# Minibinder designs against elongation factor P

The target was elongation factor P from Alphaproteobacteria.

Target sequence: MPQAGRLDTLPIGTYQCTLPGDASGPAWHRVPDADFTILNASSYEAKGSSGVYLLRGDLVTFTRGPLKGTTLERTGRIMLRERADDGTLGEMRCVRAGQAD

Starting binder sequence: HLLSRKTLERLARIYLREIKRVERELAKYPEDEAPKGEPSDHEEVKILAEDARNAIEEFENTDDPEDAQYYVDNALDYLQNAQRTFKEYLAKLQ

The two are predicted to dock like this:
């Protein structure tokens, strides 16, 4: 019987990415070039073009399209964080719109 | 809009046949080197086909009409991206 986590998909919707701000400016800075919309089980759209993503466990890999080569880690149902090549989490966070605070 | 269970079962059989066809055709070609942190094109097709099969299995294991529709829709998306990726992989071999 397959494990539920292996067959999960990302919730459909637009994910907006931010970096932390500094103490003297806004708390967050938008990174619009990193935004994407999940269309279905393995398809996404970004910057007006479509592509393919793979979800393996909590690891999201964009394999085709404008975000090809980007890897994110799912850290919540609607939250993803940038993942470095060494497996550490970066500061950029991407959150599905309509679920932000 | 939900499709009937009978219709979903027919689609699942069609998709599974096409998934198997992709797998058989892919096996005739060499694996390529993977970029760091990404699957190779050949490996990506395998992963997408496996995901499509798993979605069909999940469809077979649910009697909830909304979940059934969801899994069959997922299977189609995985299959279409497997086919697209396979065509792109073949184009690179020429």
């Amino acid at each position: 019987m397959p494990q539920a986590g292996r067959l999960d998909t990302l919730p459909i919707g637009t994910y907006q990415c931010t970096l932390p701000g500094d103490a003297s400016g806004p708390a967050w800075h938008r990174v619009p070039d990193a935004d994407f919309t999940i269309l279905n089980a393995s398809s996404y759209e970004a910057k007006g073009s479509s592509g393919v993503y793979l979800l393996r466990g909590d690891l999201v890999t964009f394999t085709r399209g404008p975000l090809k080569g980007t890897t994110l880690e799912r850290t919540g149902r609607i939250m993803l964080r940038e993942r470095a090549d060494d497996g550490t989490l970066g500061e950029m966070r991407c959150v599905r719109a309509g679920q932000a605070d | 809009h939900l499709l009937s269970r009978k219709t979903l079962e027919r689609l699942a059989r069609i998709y599974l046949r096409e998934i198997k066809r992709v797998e058989r055709e892919l096996a005739k070609y060499p694996e390529d080197e993977a970029p760091k942190g990404e699957p190779s094109d050949h490996e990506e097709v395998k992963i997408l086909a496996e995901d499509a099969r798993n979605a069909i299995e999940e469809f077979e294991n649910t009697d909830d009409p909304e979940d059934a529709q969801y899994y069959v829709d997922n299977a189609l998306d995985y299959l279409q991206n497997a086919q697209r990726t396979f065509k792109e992989y073949l184009a690179k071999l020429q």

All structures and binding outcomes here were predicted by computation, and none was measured.

1. Binder mutations D73N and R84L, both in helix 3, gave a predicted gain over the starting design. Position 73 had no lasting target contact either way. R84 had grazed target S50, G51 and V52, while the uncharged leucine grazed only V52. Binder E44 gained packing on target L54, and binder D77 lost a hydrogen bond to target N40. These small shifts did not clearly explain the gain. This design became the baseline.

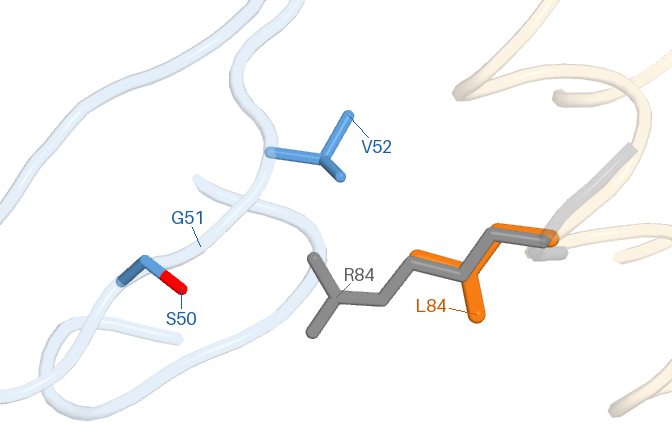
R84L beside target S50, G51 and V52, with the old side chain gray, the new one orange and target residues blue. Here and below, any dashes link polar atoms that lie close in one sampled model; only those that persist from model to model count as bonds in the text.

2. E44Q, Y78E and E88L came out far behind in the prediction, with no reliable pose. In the baseline, E44 in helix 2 and E88 in helix 3 formed salt bridges with target R64, and Y78 in helix 3 packed against target A41 and S42. Removing these acids and the aromatic ring probably weakened separate anchors at once.

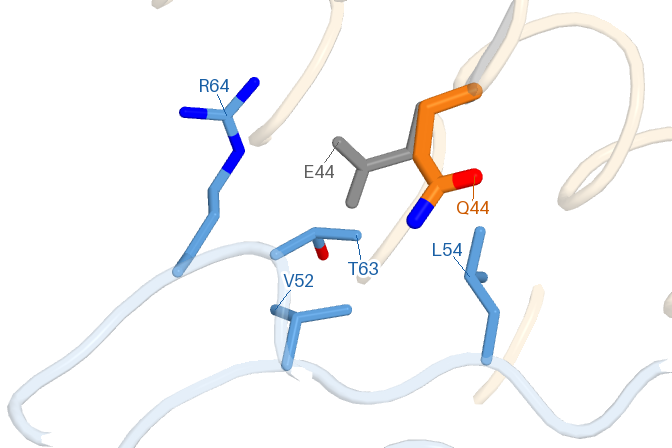
E44Q overlaid on the baseline pose, with target V52, L54, T63 and R64.

3. D41Q with E88N produced a large predicted loss, and the binder could not be placed with confidence. D41 in helix 2, like E88, had paired with target R64. Amides can hydrogen-bond to arginine but cannot balance its charge, a likely reason for the loss.

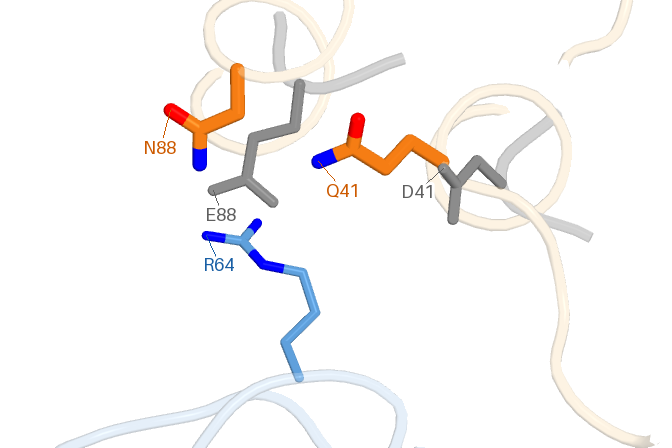
E88N and D41Q with target R64.

4. The predicted effect of E58S and T85E was strongly negative. In helix 2, S58 gave up the glutamate's packing on target L7, and binder N54 also lost that leucine. In helix 3, E85 replaced threonine's packing on target R64 with a salt bridge. Another acid at this arginine was evidently not enough to offset the other changes.

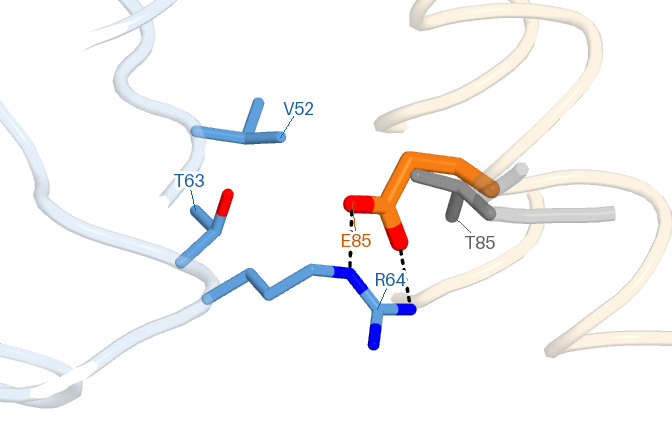
T85E with target V52, T63 and R64.

5. E44Q, N74W and N81D together were far inferior by the score and yielded no dependable pose. In helix 3, N74 had rested on target A41, while N81 had hydrogen-bonded to target S42 and S43 and packed on V52. Tryptophan may have been too bulky, and aspartate lacks asparagine's hydrogen-bond donor, but the neutralized E44 could also have been responsible.

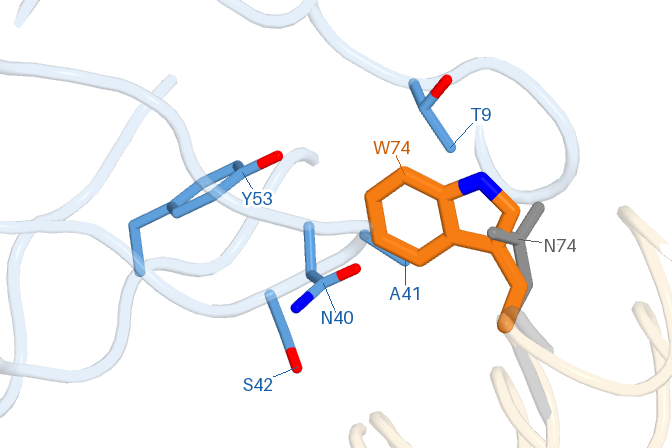
N74W overlaid on the baseline pose, with target T9, N40, A41, S42 and Y53.

6. I47Y, N81Q and E88F fell far behind in the prediction, leaving the binding mode uncertain. I47 in helix 2 had packed on target L54 and R56. Glutamine kept the amide of N81 but lengthened its reach, possibly misaligning it with the target serines, and phenylalanine could not supply E88's salt bridge.

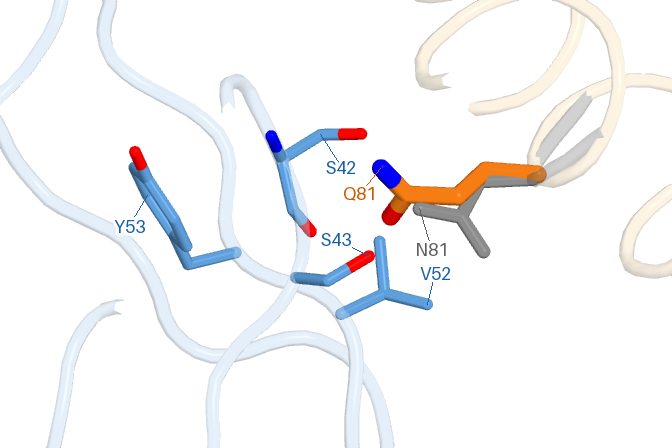
N81Q overlaid on the baseline pose, with target S42, S43, V52 and Y53.

7. E44P, N54D and A55V, all in helix 2, brought a predicted loss, and the pose shifted. Proline still packed on target T63 but lost the hydrogen bond to it, the packing on target L54 and the salt bridge to target R64. D54 no longer packed on target R6 and L7, and V55 lost alanine's faint touch on L7. The helix had apparently loosened its hold on both patches.

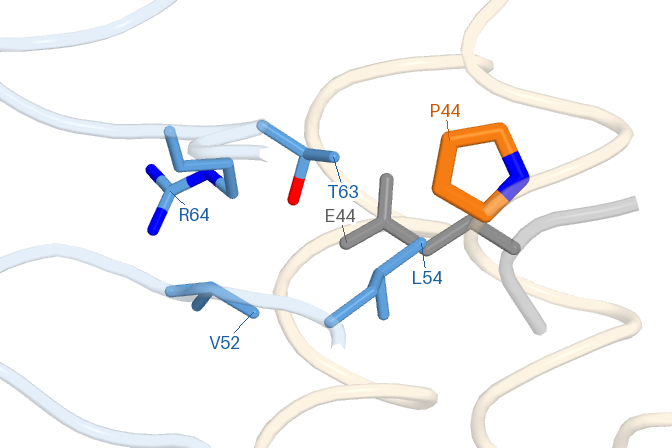
E44P with target V52, L54, T63 and R64.

8. For E58L and Y78V the predicted effect was heavily negative, and no trustworthy pose emerged. E58 had lain against target L7, and Y78 against target A41 and S42. Valine is much shorter than tyrosine and less suited to a helix, so it may have left that surface uncovered, although E58L could have contributed.

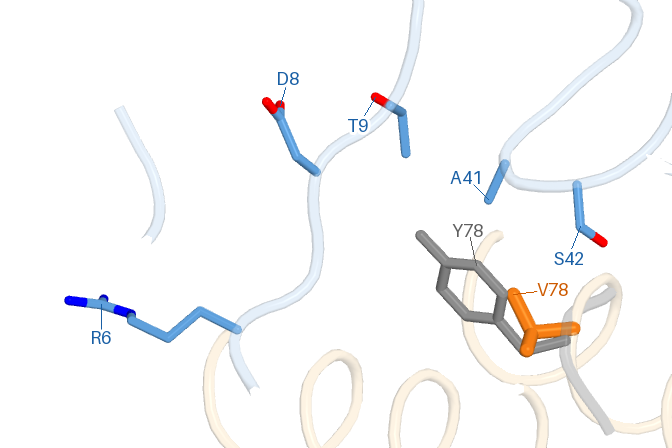
Y78V with target R6, D8, T9, A41 and S42.

9. L48A, N54A and N74E caused a large predicted loss, with no convincing placement on the target. L48 in helix 2 had made a hydrophobic contact with target L54, and binder N54 had packed on target R6 and L7. The alanines probably stripped away this packing, while glutamate brought a charge next to the nonpolar target A41.

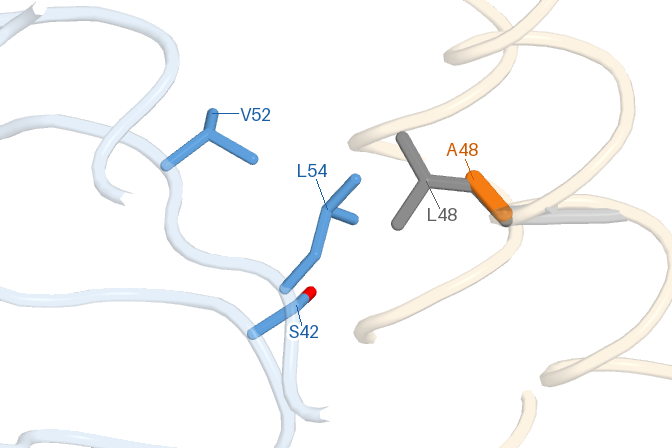
L48A overlaid on the baseline pose, with target S42, V52 and L54.

10. K36R and P39D, in the loop before helix 2, were inferior by the score. R36 lost lysine's marginal contact with target D85. D39 formed a salt bridge with target R56 but abandoned proline's packing on T63, and binder E44 lost its packing on target L54. Proline's fit and rigidity may have been worth more than the new charge pair.

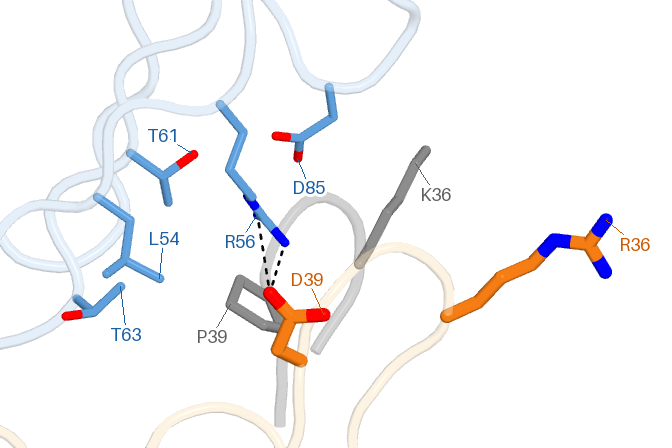
P39D and K36R with target L54, R56, T61, T63 and D85.

11. E44D, E50S and the reversion N73D came out far behind in the prediction. D44 kept only the packing on target T63, suggesting that aspartate had the charge but not the reach for target R64. In helix 2, S50 lost the glutamate's packing and salt bridge with target R6. Position 73 still had no stable target contact.

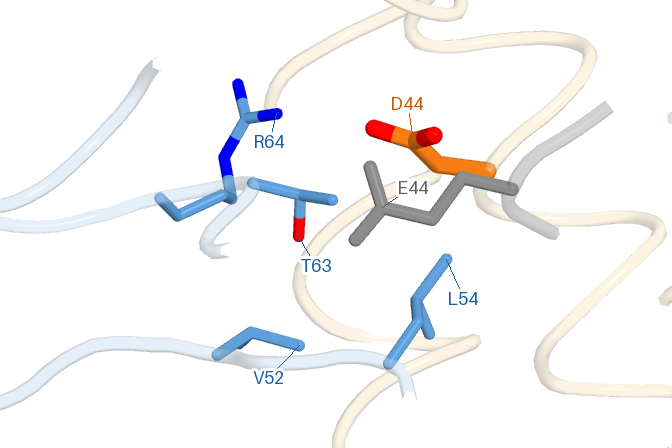
E44D with target V52, L54, T63 and R64.

12. D41Y and I47W led to a predicted loss. Y41 packed on target R64 in place of the salt bridge. W47 retained isoleucine's contacts with target L54 and R56 and also reached L7. The added aromatic packing seemingly did not make up for the missing charge, though the tryptophan's own effect was not isolated.

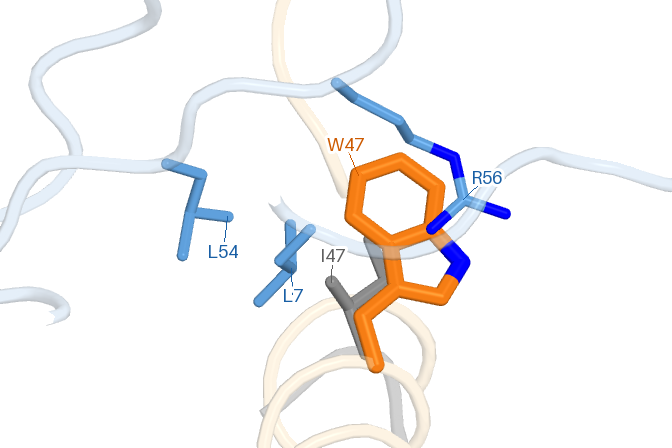
I47W with target L7, L54 and R56.

13. The predicted effect of K36R, E38D and E88D was negative. In the loop, R36 again made no lasting contact, and D38 lost glutamate's light touch on target T61, K68 and G69. D88 preserved both the packing and the salt bridge at target R64. Binder E44 and N54 lost packing on target L54 and L7, respectively, so the cost may have been a looser fit overall.

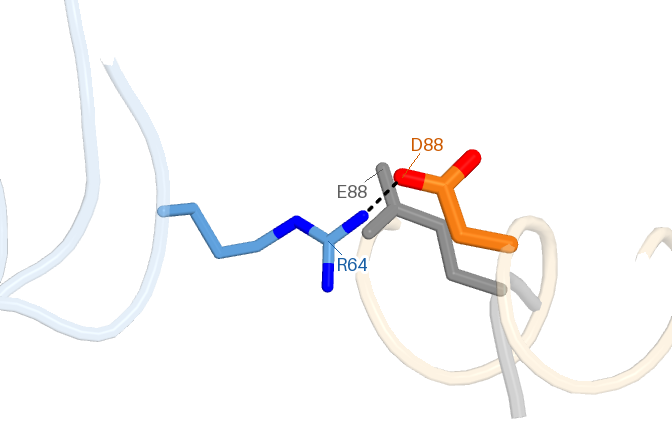
E88D with target R64.

14. D77N with E88I was far inferior by the score, and no pose could be trusted. D77 in helix 3 had packed on target N40 and hydrogen-bonded to S42 and S43, including the backbone of S42. A carboxylate suits such hydroxyl and backbone donors, and asparagine probably served less well. Isoleucine simultaneously removed a charge partner of target R64.

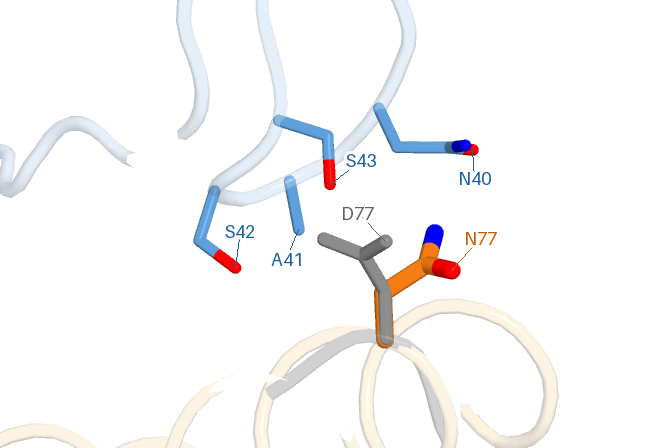
D77N overlaid on the baseline pose, with target N40, A41, S42 and S43.

15. E44D, D51Y and T85V gave a large predicted loss. In helix 2, D51 had only brushed target R6, whereas Y51 hydrogen-bonded to the backbone of target L55. V85 packed on target R64 as threonine had. D44 again lost the salt bridge to target R64 and the hydrogen bond to T63, making it the likeliest cause.

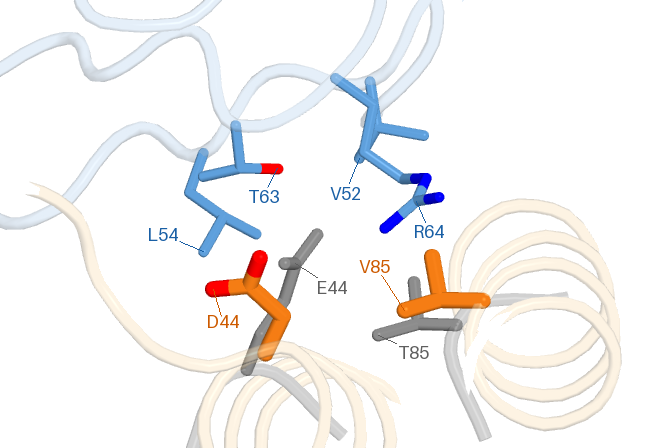
E44D and T85V with target V52, L54, T63 and R64.

16. E44Q, E58Q and D77A came out behind in the prediction. Q44 kept only its packing on target T63, and Q58 left target L7 and just grazed R6. A77 still packed on target N40 and bonded to S42 through its own backbone, but the side-chain hydrogen bonds were gone. The loss probably reflected weaker polar anchoring on both helices.

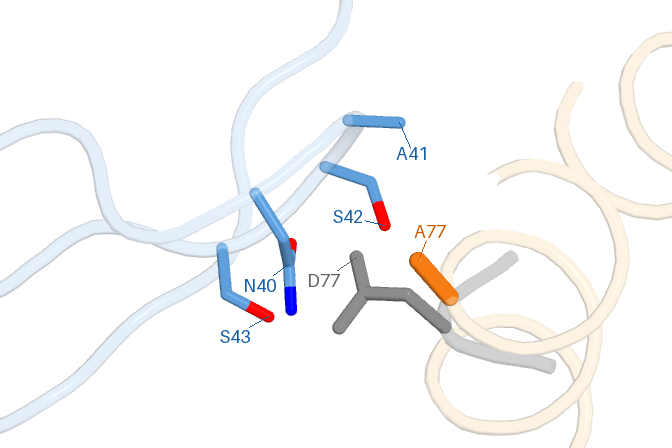
D77A with target N40, A41, S42 and S43.

17. With D41E, D51W and N81H, the predicted effect was sharply negative. E41 lost the salt bridge to target R64 despite keeping its charge. W51 packed on target L54, L55 and R56, perhaps crowding binder I47, which lost its contact with target L54. H81 still hydrogen-bonded to target S42 and S43 and packed on V52, but no longer bonded to the S42 backbone.

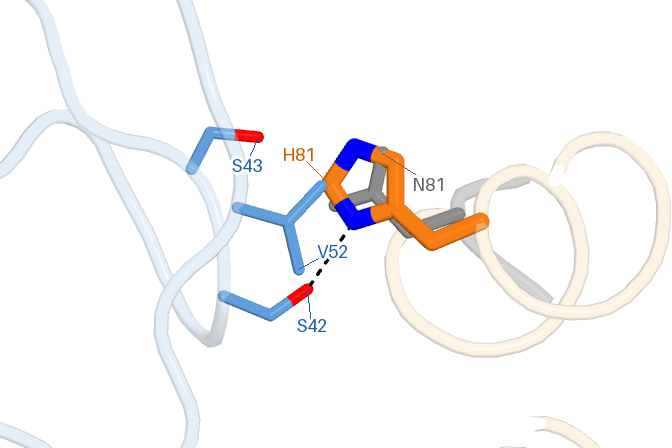
N81H with target S42, S43 and V52.

18. E9R, G37D and E38F came out ahead in the prediction. Position 9 in helix 1 had no stable target contact before or after. In the loop, G37 and E38 had only skimmed the target. D37 formed a salt bridge with target R83 and a backbone hydrogen bond to R56, while F38 packed on target T61, F62, T63 and G69. The loop appeared to have become an anchor, although no mutation could be credited alone. All three were kept.

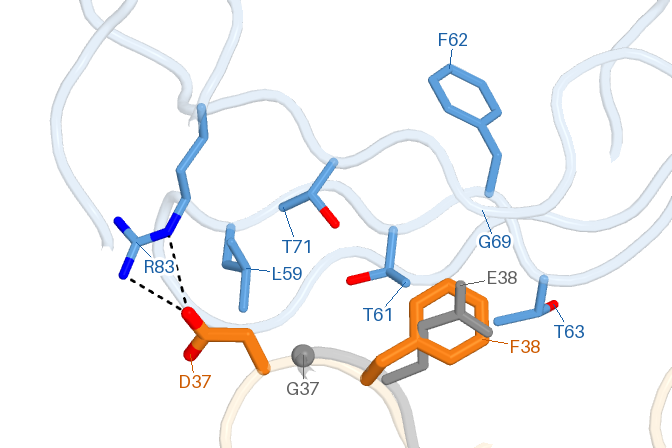
E38F and G37D with target L59, T61, F62, T63, G69, T71 and R83.

Design 18 was the best overall and had a confidently predicted interface. It combined D73N and R84L with E9R, G37D and E38F.

Final binder sequence: HLLSRKTLRRLARIYLREIKRVERELAKYPEDEAPKDFPSDHEEVKILAEDARNAIEEFENTDDPEDAQYYVNNALDYLQNAQLTFKEYLAKLQ

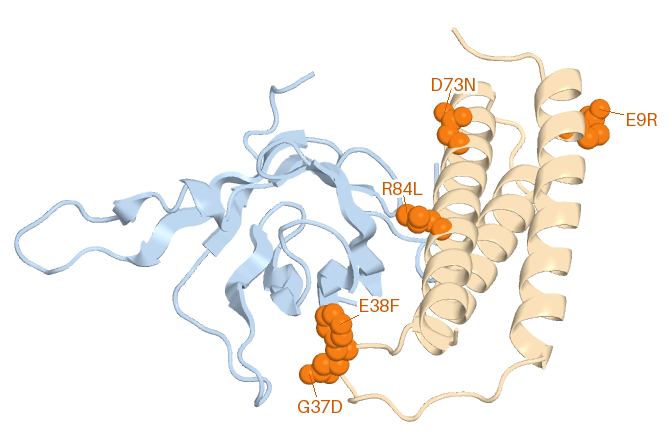
The final complex, with the target pale blue, the binder pale orange and side chains that differ from the start as orange spheres.

Because every design combined mutations, the preferences at single positions were inferences. The predictions favored surrounding target R64 with binder D41, E44 and E88, with T85 packed alongside. Length seemed to matter as well as charge: E41 and D44 lost the salt bridge, whereas D88 kept it. At target S42 and S43, they favored the carboxylate of binder D77 and the short amide of N81.

The favored packing put binder I47 and L48 on target L54, N74 and Y78 on target A41, and P39 on target T63. Binder Y70 hydrogen-bonded to target T9, and E57 paired with target R6. In the loop, the predictions favored an acid at 37 facing target R83 together with an aromatic ring at 38 over target T61 to T63.

The predictions argued against neutralizing the acids around target R64, resizing the side chains at 41, 44 or 81, and shrinking L48 or Y78. Designs that added a salt bridge or a bulky ring while giving up established contacts fell behind. The predicted gains came from changing positions that had little or no contact while leaving the anchors intact.